# A minibinder against a Synechococcus helicase

A tryptophan in one of the target's loops offers a broad aromatic face, and several binder side chains gather around it. The target sequence comes from an ATP-dependent DNA helicase of an unclassified Synechococcus, and the binder is a helical protein of 93 residues. All structures and binding changes here are computed, with nothing measured in the lab.

Target: MMDRVLRQLANWPMSKVDLSRGLGQKTVSGQLNKVIRLLLADGSIGYTIPAKPRSRLQRYRLTDKGRGAVRQRRNMDASREETP

Starting binder: HKTNEEIEKEEKKIFEKNPKKAEKLEKELKKILYPLFKKLAKGEIDGYKFMDILYEKFIKKLSDKFEDIMAYPLSLKQILKRYKEFLKKEGLQ

Computed backbone of the complex, before any changes:
């Protein structure tokens, strides 16, 4: 799940509802909430509007660390798929 | 335990509750969105830069007046819907 959350955020900042829909969920799951908390604590994601934490416009976004994590996962996947 | 669809319907209800206020927000959002849509379509900005500029302009000018109703029209789903409509109208897609 964590990998899919990071990949979705690569293109656009997203709300929990946006992420939940991209995972094929009808509701925001407890597992998704846990993944988001871990990614926030790890510094891989942050907020689009940190000055207004309760804003209804608030979305999650990749940090520079999160972008590096997405690149690293892509490199690992590409290596596995490039077997001769 | 609200579904993602129930949340969207509630936000839409809030937006539609005051039609005059909603119309004012729509007009102001078009003024901000259409120049940004042009840049996005030309590849001059990506989705992240688009959202950064949109939020900066919206927060600076509009958010205090429209905070209560803005969640629906500024959702990613509605922004992308407007972008697709913009591309079709401009003959870019």
């Amino acid at each position: 799940m964590m990998d899919r959350v990071l990949r979705q955020l690569a293109n656009w900042p997203m709300s929990k509802v946006d992420l939940s829909r991209g995972l094929g969920q009808k509701t925001v799951s407890g597992q998704l909430n846990k993944v988001i908390r871990l990614l926030l604590a790890d510094g891989s994601i942050g907020y689009t509007i940190p000055a207004k934490p309760r804003s209804r416009l608030q979305r999650y976004r990749l940090t520079d660390k999160g972008r590096g994590a997405v690149r690293q996962r892509r490199n690992m996947d590409a290596s596995r798929e490039e077997t001769p | 335990h609200k579904t993602n669809e129930e949340i969207e319907k509630e936000e839409k209800k809030i937006f539609e509750k005051n039609p005059k206020k909603a119309e004012k927000l729509e007009k102001e959002l078009k003024k901000i969105l259409y120049p940004l849509f042009k840049k996005l379509a030309k590849g001059e900005i990506d989705g992240y830069k688009f959202m950064d500029i949109l939020y900066e302009k919206f927060i600076k000018k509009l958010s205090d007046k429209f905070e209560d109703i803005m969640a629906y029209p500024l959702s990613l789903k509605q922004i992308l819907k407007r972008y697709k409509e913009f591309l079709k109208k401009e003959g870019l897609q």

That tryptophan is Trp12. The binder also reaches the target's Val17–Thr27 stretch and a loop carrying Ile49 and Leu57. Each variant is compared with the working design, the best so far.

## Around the target's Trp12

If the binder is edited by Asp64→Thr/Leu76→Ala, it is predicted to bind less strongly. Leu76, in helix 5, rests against the target's Trp12, Met14 and Asp18, whereas alanine only grazes Asp18. Position 64 hardly reaches the target with either side chain, so the lost nonpolar cover is the likelier cause.

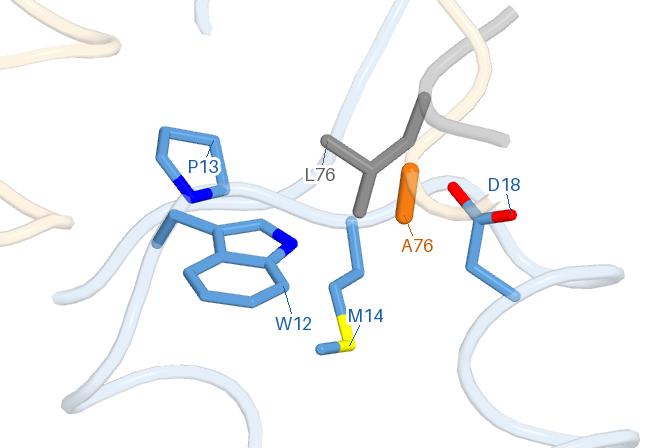
Leu76→Ala beside Trp12, Met14 and Asp18, with the old side chain gray, the new one orange and target residues blue. Only one of the repeated predictions is pictured each time, with dashes for its possible hydrogen bonds; the description keeps to bonds found in a majority of the models.

Carrying Gly47→Leu/Met51→Val, both in helix 3, the binder is probably weaker than the working design. Leu47 gains contact with the target's Asn11 and Trp12, and Val51 keeps Trp12 and Pro13. However, binder Leu40 leaves Trp12, and binder Tyr48 loses its hydrogen bond to the target's Leu9 backbone. These losses may outweigh the gains.

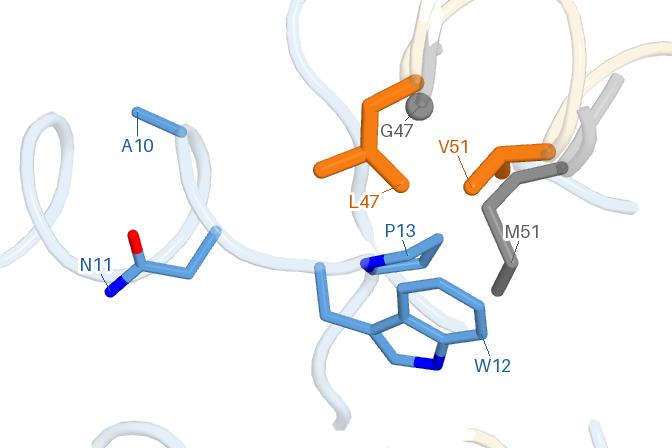
Met51→Val/Gly47→Leu near target Asn11, Trp12 and Pro13, with the old binder laid onto the new pose.

For the Met51→Ile/Gln78→Glu variant, the predicted affinity improves. Ile51 keeps the target's Trp12 and Pro13 and also reaches Arg59, while position 78 has no lasting contact before or after. A branched, less flexible side chain may fit this surface well, though the swaps are not tested separately. Both enter the working design.

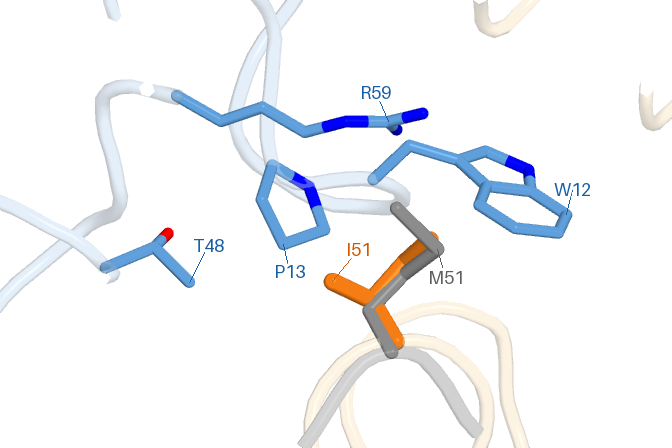
Met51→Ile among target Trp12, Pro13 and Arg59.

After Ile51→Tyr/Leu80→Lys, the binder likely binds as before. Tyr51 trades the target's Trp12 for Thr48, and Lys80 gives up the leucine's contact with Trp12. A new salt bridge from binder Glu67 to target Lys52 may help compensate. Neither swap is kept.

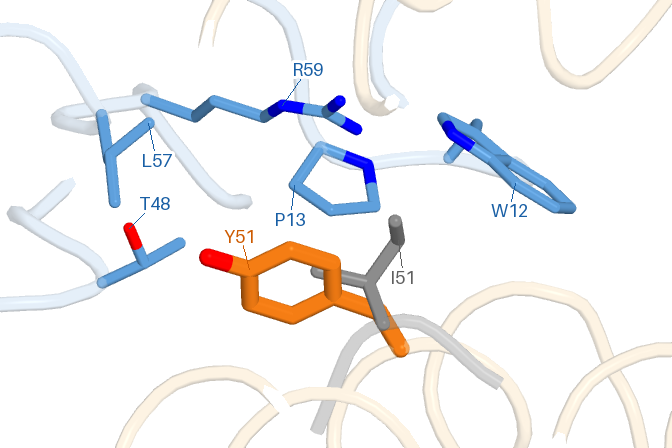
Ile51→Tyr near target Trp12, Pro13, Thr48 and Arg59.

## Helix 3 and the target's Leu57 loop

Swapped into the working design, Leu40→Phe/Tyr55→Leu impairs predicted binding. Phe40 meets the target's Trp12 as leucine does. Tyr55 lies across the target's Thr48, Ile49, Leu57 and Arg59, with hydrogen bonds to Arg59 and the Leu57 backbone. Leucine cannot make those bonds and touches only Ile49 and Leu57, which may contribute to the decline.

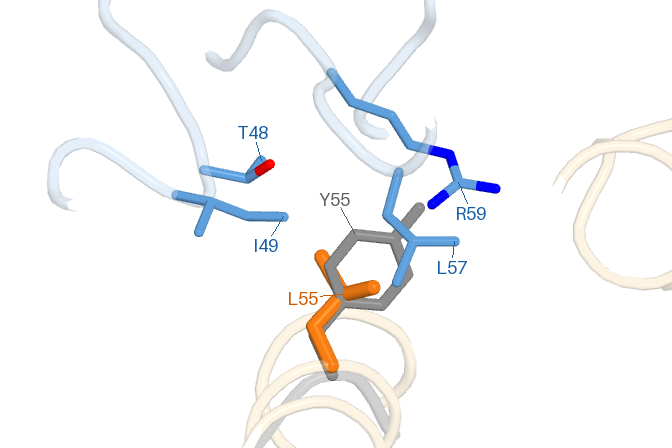
Tyr55→Leu beside target Thr48, Ile49, Leu57 and Arg59.

If the edit is instead Tyr55→Leu/Leu74→Val, the binder is again expected to bind less strongly. The same hydrogen bonds disappear. Val74, in helix 4, keeps its backbone bond to the target's Arg59 but no longer reaches Leu57, and binder Phe58 loses Leu57 too. Leu55 is suspect in both variants, although it never appears alone.

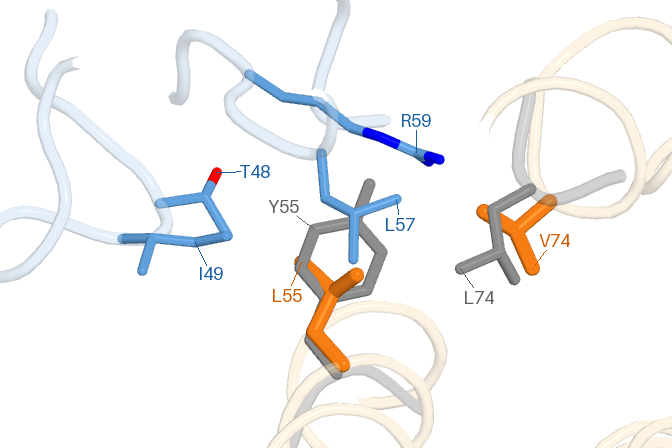
Tyr55→Leu/Leu74→Val near target Ile49, Leu57 and Arg59.

Carrying Phe50→Trp/Ile51→Arg, the binder is probably far weaker, and no reliable complex emerges. Both original side chains lie against the target's Trp12. A larger ring could crowd it, and arginine would bring positive charge near the target's Arg59, but without a dependable structure these remain guesses.

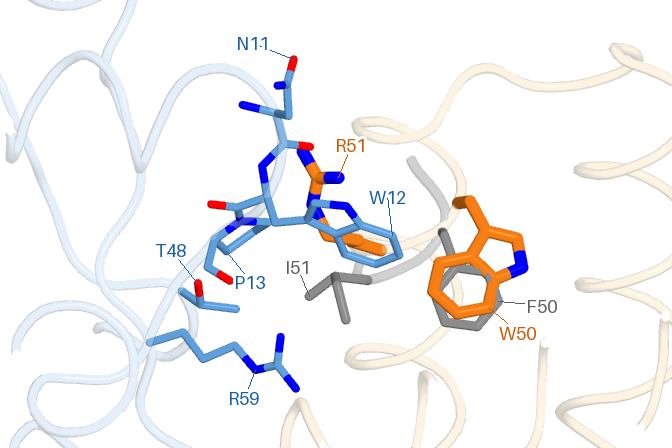
Ile51→Arg/Phe50→Trp near target Trp12, Pro13 and Arg59, with the variant laid onto the earlier design's pose.

## Helix 1 and the target's Val17–Thr27 stretch

For the Asn4→Leu/Tyr55→Asn variant, the computed affinity improves. Leu4 gives up asparagine's side-chain hydrogen bonds but nestles against the target's Val17, Ser20, Arg21, Lys26 and Thr27, keeping the backbone bond to Lys26. The carbon-rich parts of these residues plausibly suit leucine. Asn55 retains only the target's Ile49, while binder Ile59 picks up Leu57, so the tyrosine is dispensable in this combination. Both swaps are carried forward.

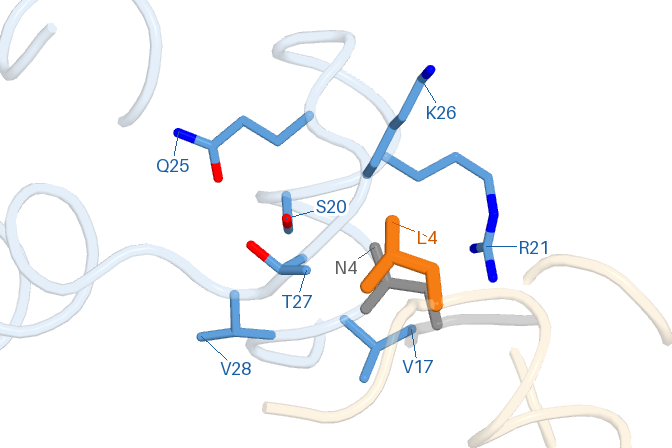
Asn4→Leu among target Val17, Ser20, Arg21, Lys26 and Thr27.

After Ile7→Met/Phe50→Val, the binder likely binds much as it did. Met7 only brushes the target's Val17, which isoleucine contacts more firmly, and Val50 still meets Trp12. Position 50 apparently does not need an aromatic ring. The working design is unchanged.

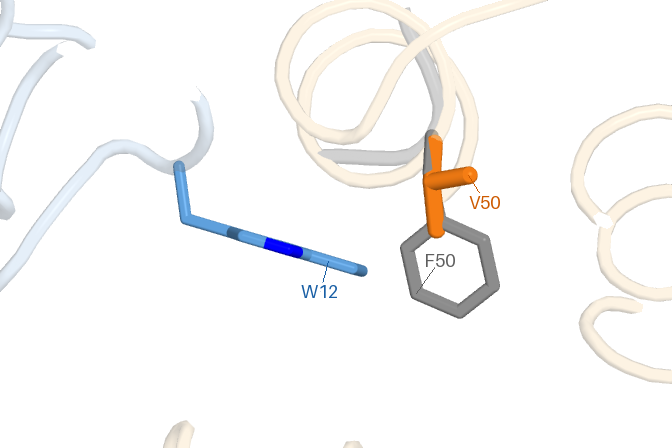
Phe50→Val beside target Trp12.

Introduced into the working design, Leu4→Asp/Ile79→Gln severely impairs modelled binding. Asp4 forms a hydrogen bond to the target's Ser20 but loses the contacts with Arg21 and Thr27. Position 79 gives up only a faint touch on the target's Arg59. Partly burying a carboxylate is costly, which may explain the drop, though Gln79 could also unsettle helix 5.

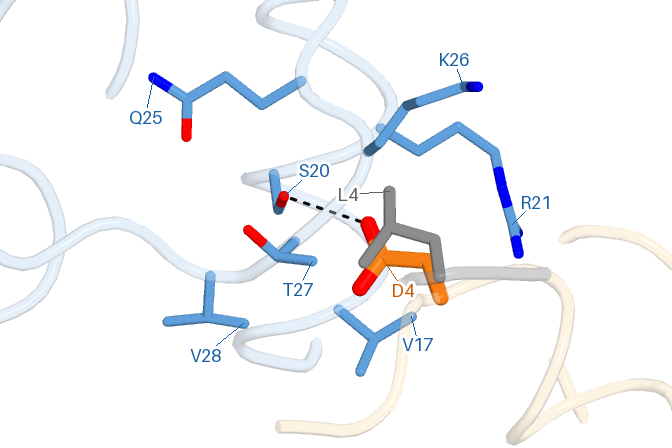
Leu4→Asp among target Val17, Ser20, Arg21 and Lys26.

## Helices 3 and 4 across the site

If the binder takes Ile51→Met/Met70→Leu, it is predicted to bind far less strongly. Met51 touches the same target residues as isoleucine: Trp12, Pro13 and Arg59. Leu70 keeps the target's Leu57 but loses Arg56. So small a change in contacts does not explain so large a decline.

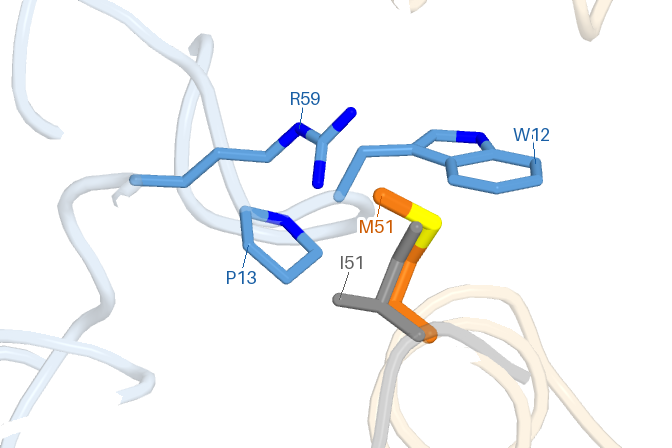
Ile51→Met beside target Trp12, Pro13 and Arg59.

Carrying Tyr48→Val/Ile79→Val, the binder is probably much weaker, with no trustworthy placement on the target. Tyr48 forms hydrogen bonds to the backbones of the target's Leu9 and Leu62 and lies against Trp12, Pro13 and Arg61. Valine has neither the reach nor the hydroxyl for this, making it a likelier cause than the swap at peripheral position 79.

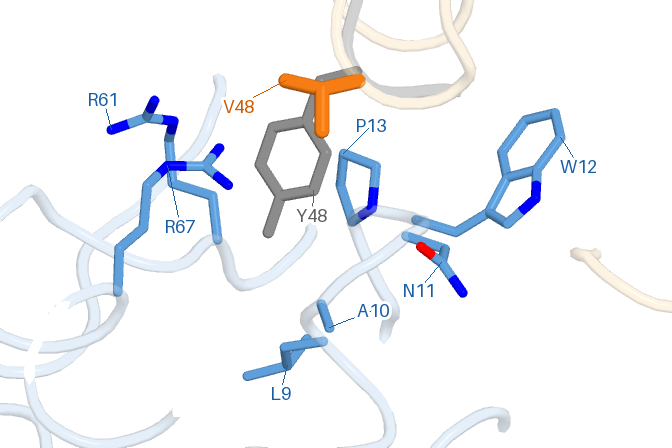
Tyr48→Val near target Leu9, Trp12, Pro13 and Arg61, with the variant laid onto the earlier design's pose.

For the Ile51→Met/Asn55→Tyr variant, the predicted affinity declines sharply. Tyr55 regains its hydrogen bonds to the target's Arg59 and Leu57 backbone. Meanwhile Met51 loses Arg59, binder Phe58 loses Leu57, and binder Ile59 loses Ile49. Methionine at 51 now features in two large declines, which suggests isoleucine fits better, and the restored bonds do not rescue it.

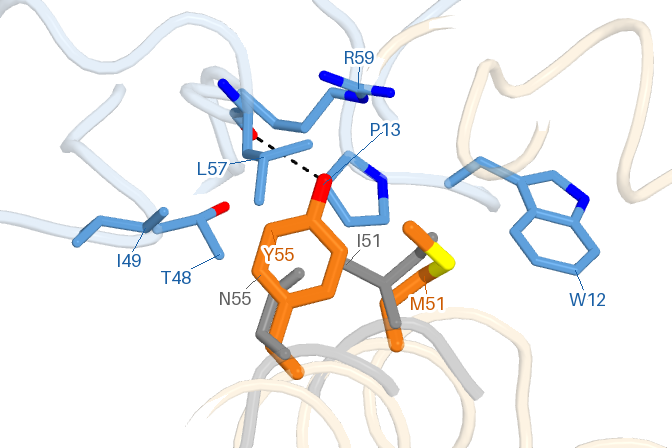
Asn55→Tyr/Ile51→Met near target Trp12, Pro13, Leu57 and Arg59.

After Tyr48→Ser/Ala71→Leu, the binder likely binds far more loosely. Serine has a hydroxyl but is too short to reach the target's Leu9 and Leu62 backbones, and it touches only Pro13. Leu71 merely skims the target's Arg56, which alanine sits against. Together with the valine result, this points to Tyr48 as an anchor.

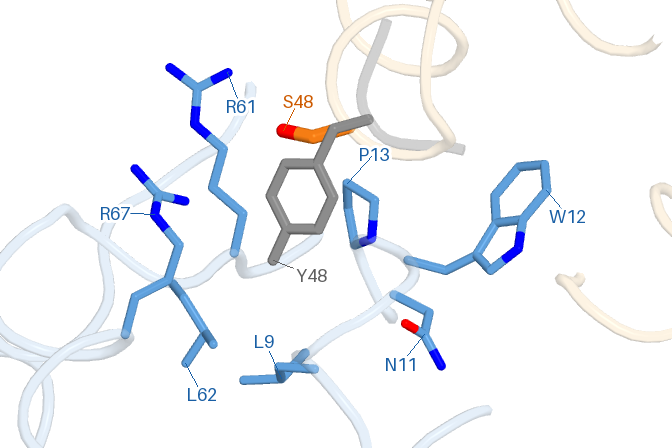
Tyr48→Ser among target Leu9, Trp12, Pro13, Arg61 and Leu62.

Swapped into the working design, Gly47→Thr/Ile59→Met boosts predicted binding. Where glycine hardly meets the target, Thr47 forms a hydrogen bond to the Asn11 backbone and leans on Trp12. Met59 keeps isoleucine's contacts with the target's Ile49 and Leu57, and binder Asn55 gains a hydrogen bond to Arg59. Unlike the earlier leucine at 47, threonine supplies a polar partner for the backbone, which may account for part of the gain. Both swaps are kept.

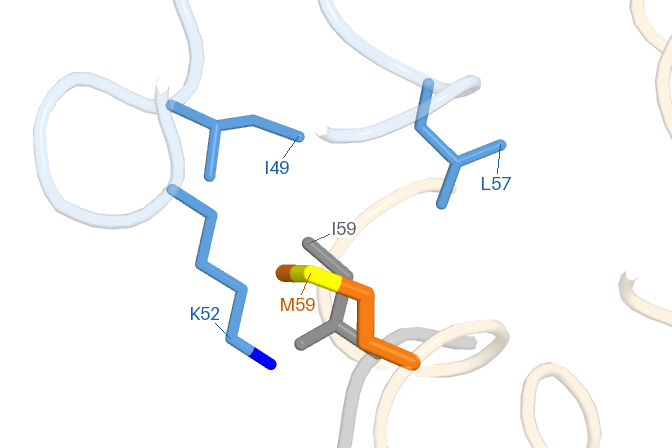
Ile59→Met near target Ile49, Lys52 and Leu57.

## The contacts from helices 1 and 5

If the binder is edited by Leu4→Phe/Ala71→Gly, it is expected to bind far less strongly, and its position on the target becomes uncertain. Phenylalanine may be too bulky for the niche between the target's Val17 and Lys26. Ala71 makes little contact, but glycine could destabilize helix 4, so the cause stays open.

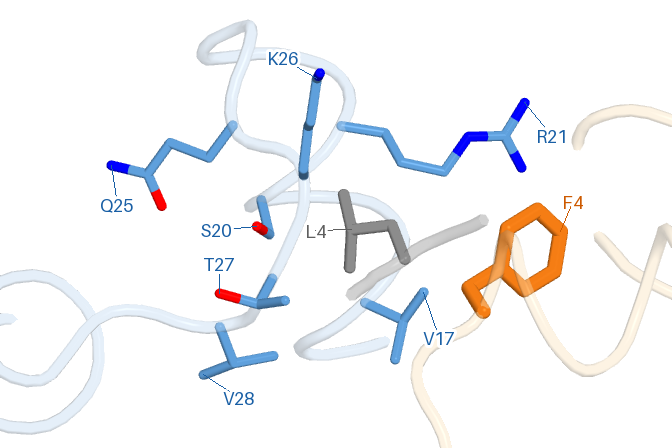
Leu4→Phe near target Val17, Ser20, Arg21 and Lys26.

Carrying Ile51→Val/Leu76→Phe, the binder is probably much weaker than the working design. Val51 keeps the target's Trp12 and Pro13 but loses Arg59. Phe76 touches the same Trp12, Met14 and Asp18 as leucine, while neighboring binder Lys77 loses contact with the target's Arg21. A poorer fit is plausible, but these contacts hardly explain the size of the drop.

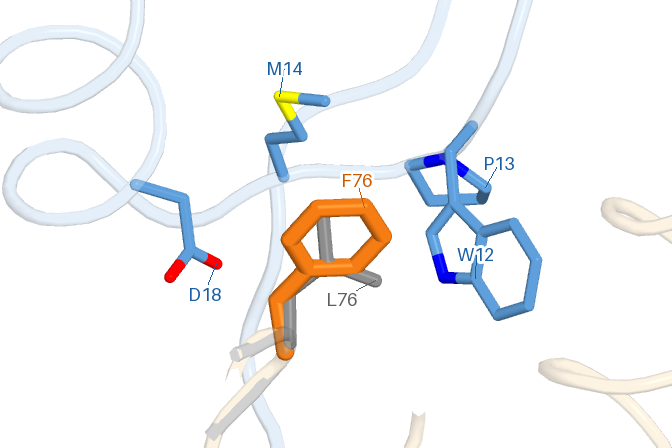
Leu76→Phe beside target Trp12, Met14 and Asp18.

## What this target wants

The best design carries Asn4→Leu/Gly47→Thr/Met51→Ile/Tyr55→Asn/Ile59→Met/Gln78→Glu. It is predicted to bind far better than the starting binder, with a confidently modelled interface.

Final binder: HKTLEEIEKEEKKIFEKNPKKAEKLEKELKKILYPLFKKLAKGEIDTYKFIDILNEKFMKKLSDKFEDIMAYPLSLKEILKRYKEFLKKEGLQ

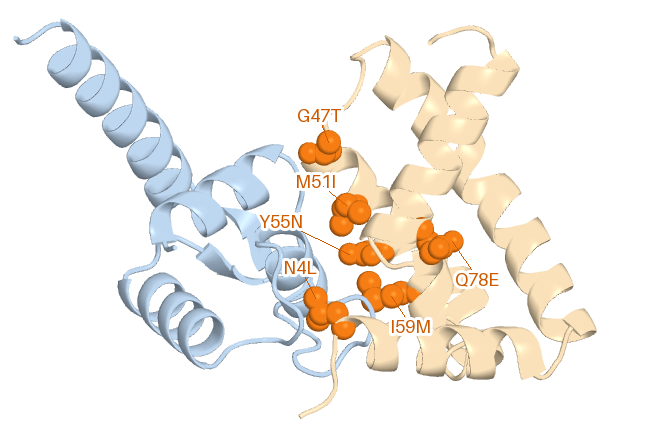
The whole final complex, with the target pale blue, the binder pale orange and side chains that differ from the start as orange spheres.

The predictions favor a nonpolar collar around the target's Trp12, built from binder Leu40, Phe50, Ile51, Leu76 and Leu80. Beside it they favor Tyr48, long enough to reach the target's backbone with its hydroxyl, and Thr47, a small polar partner for the Asn11 backbone. Positions 50 and 80 appear more forgiving than 48 and 76.

On the flanks, they favor leucine at binder position 4 against the target's Val17–Thr27 stretch, and hydrophobic side chains at 58, 59, 70 and 74 around the target's Leu57. Asparagine serves at 55, within hydrogen-bonding reach of the target's Arg59.

They disfavor short side chains at 48, aspartate or phenylalanine at 4, alanine or phenylalanine at 76, leucine at 55, and methionine, valine or arginine at 51. Because every swap comes paired with another, each preference is an inference, best supported where several variants agree, as at 48 and 51.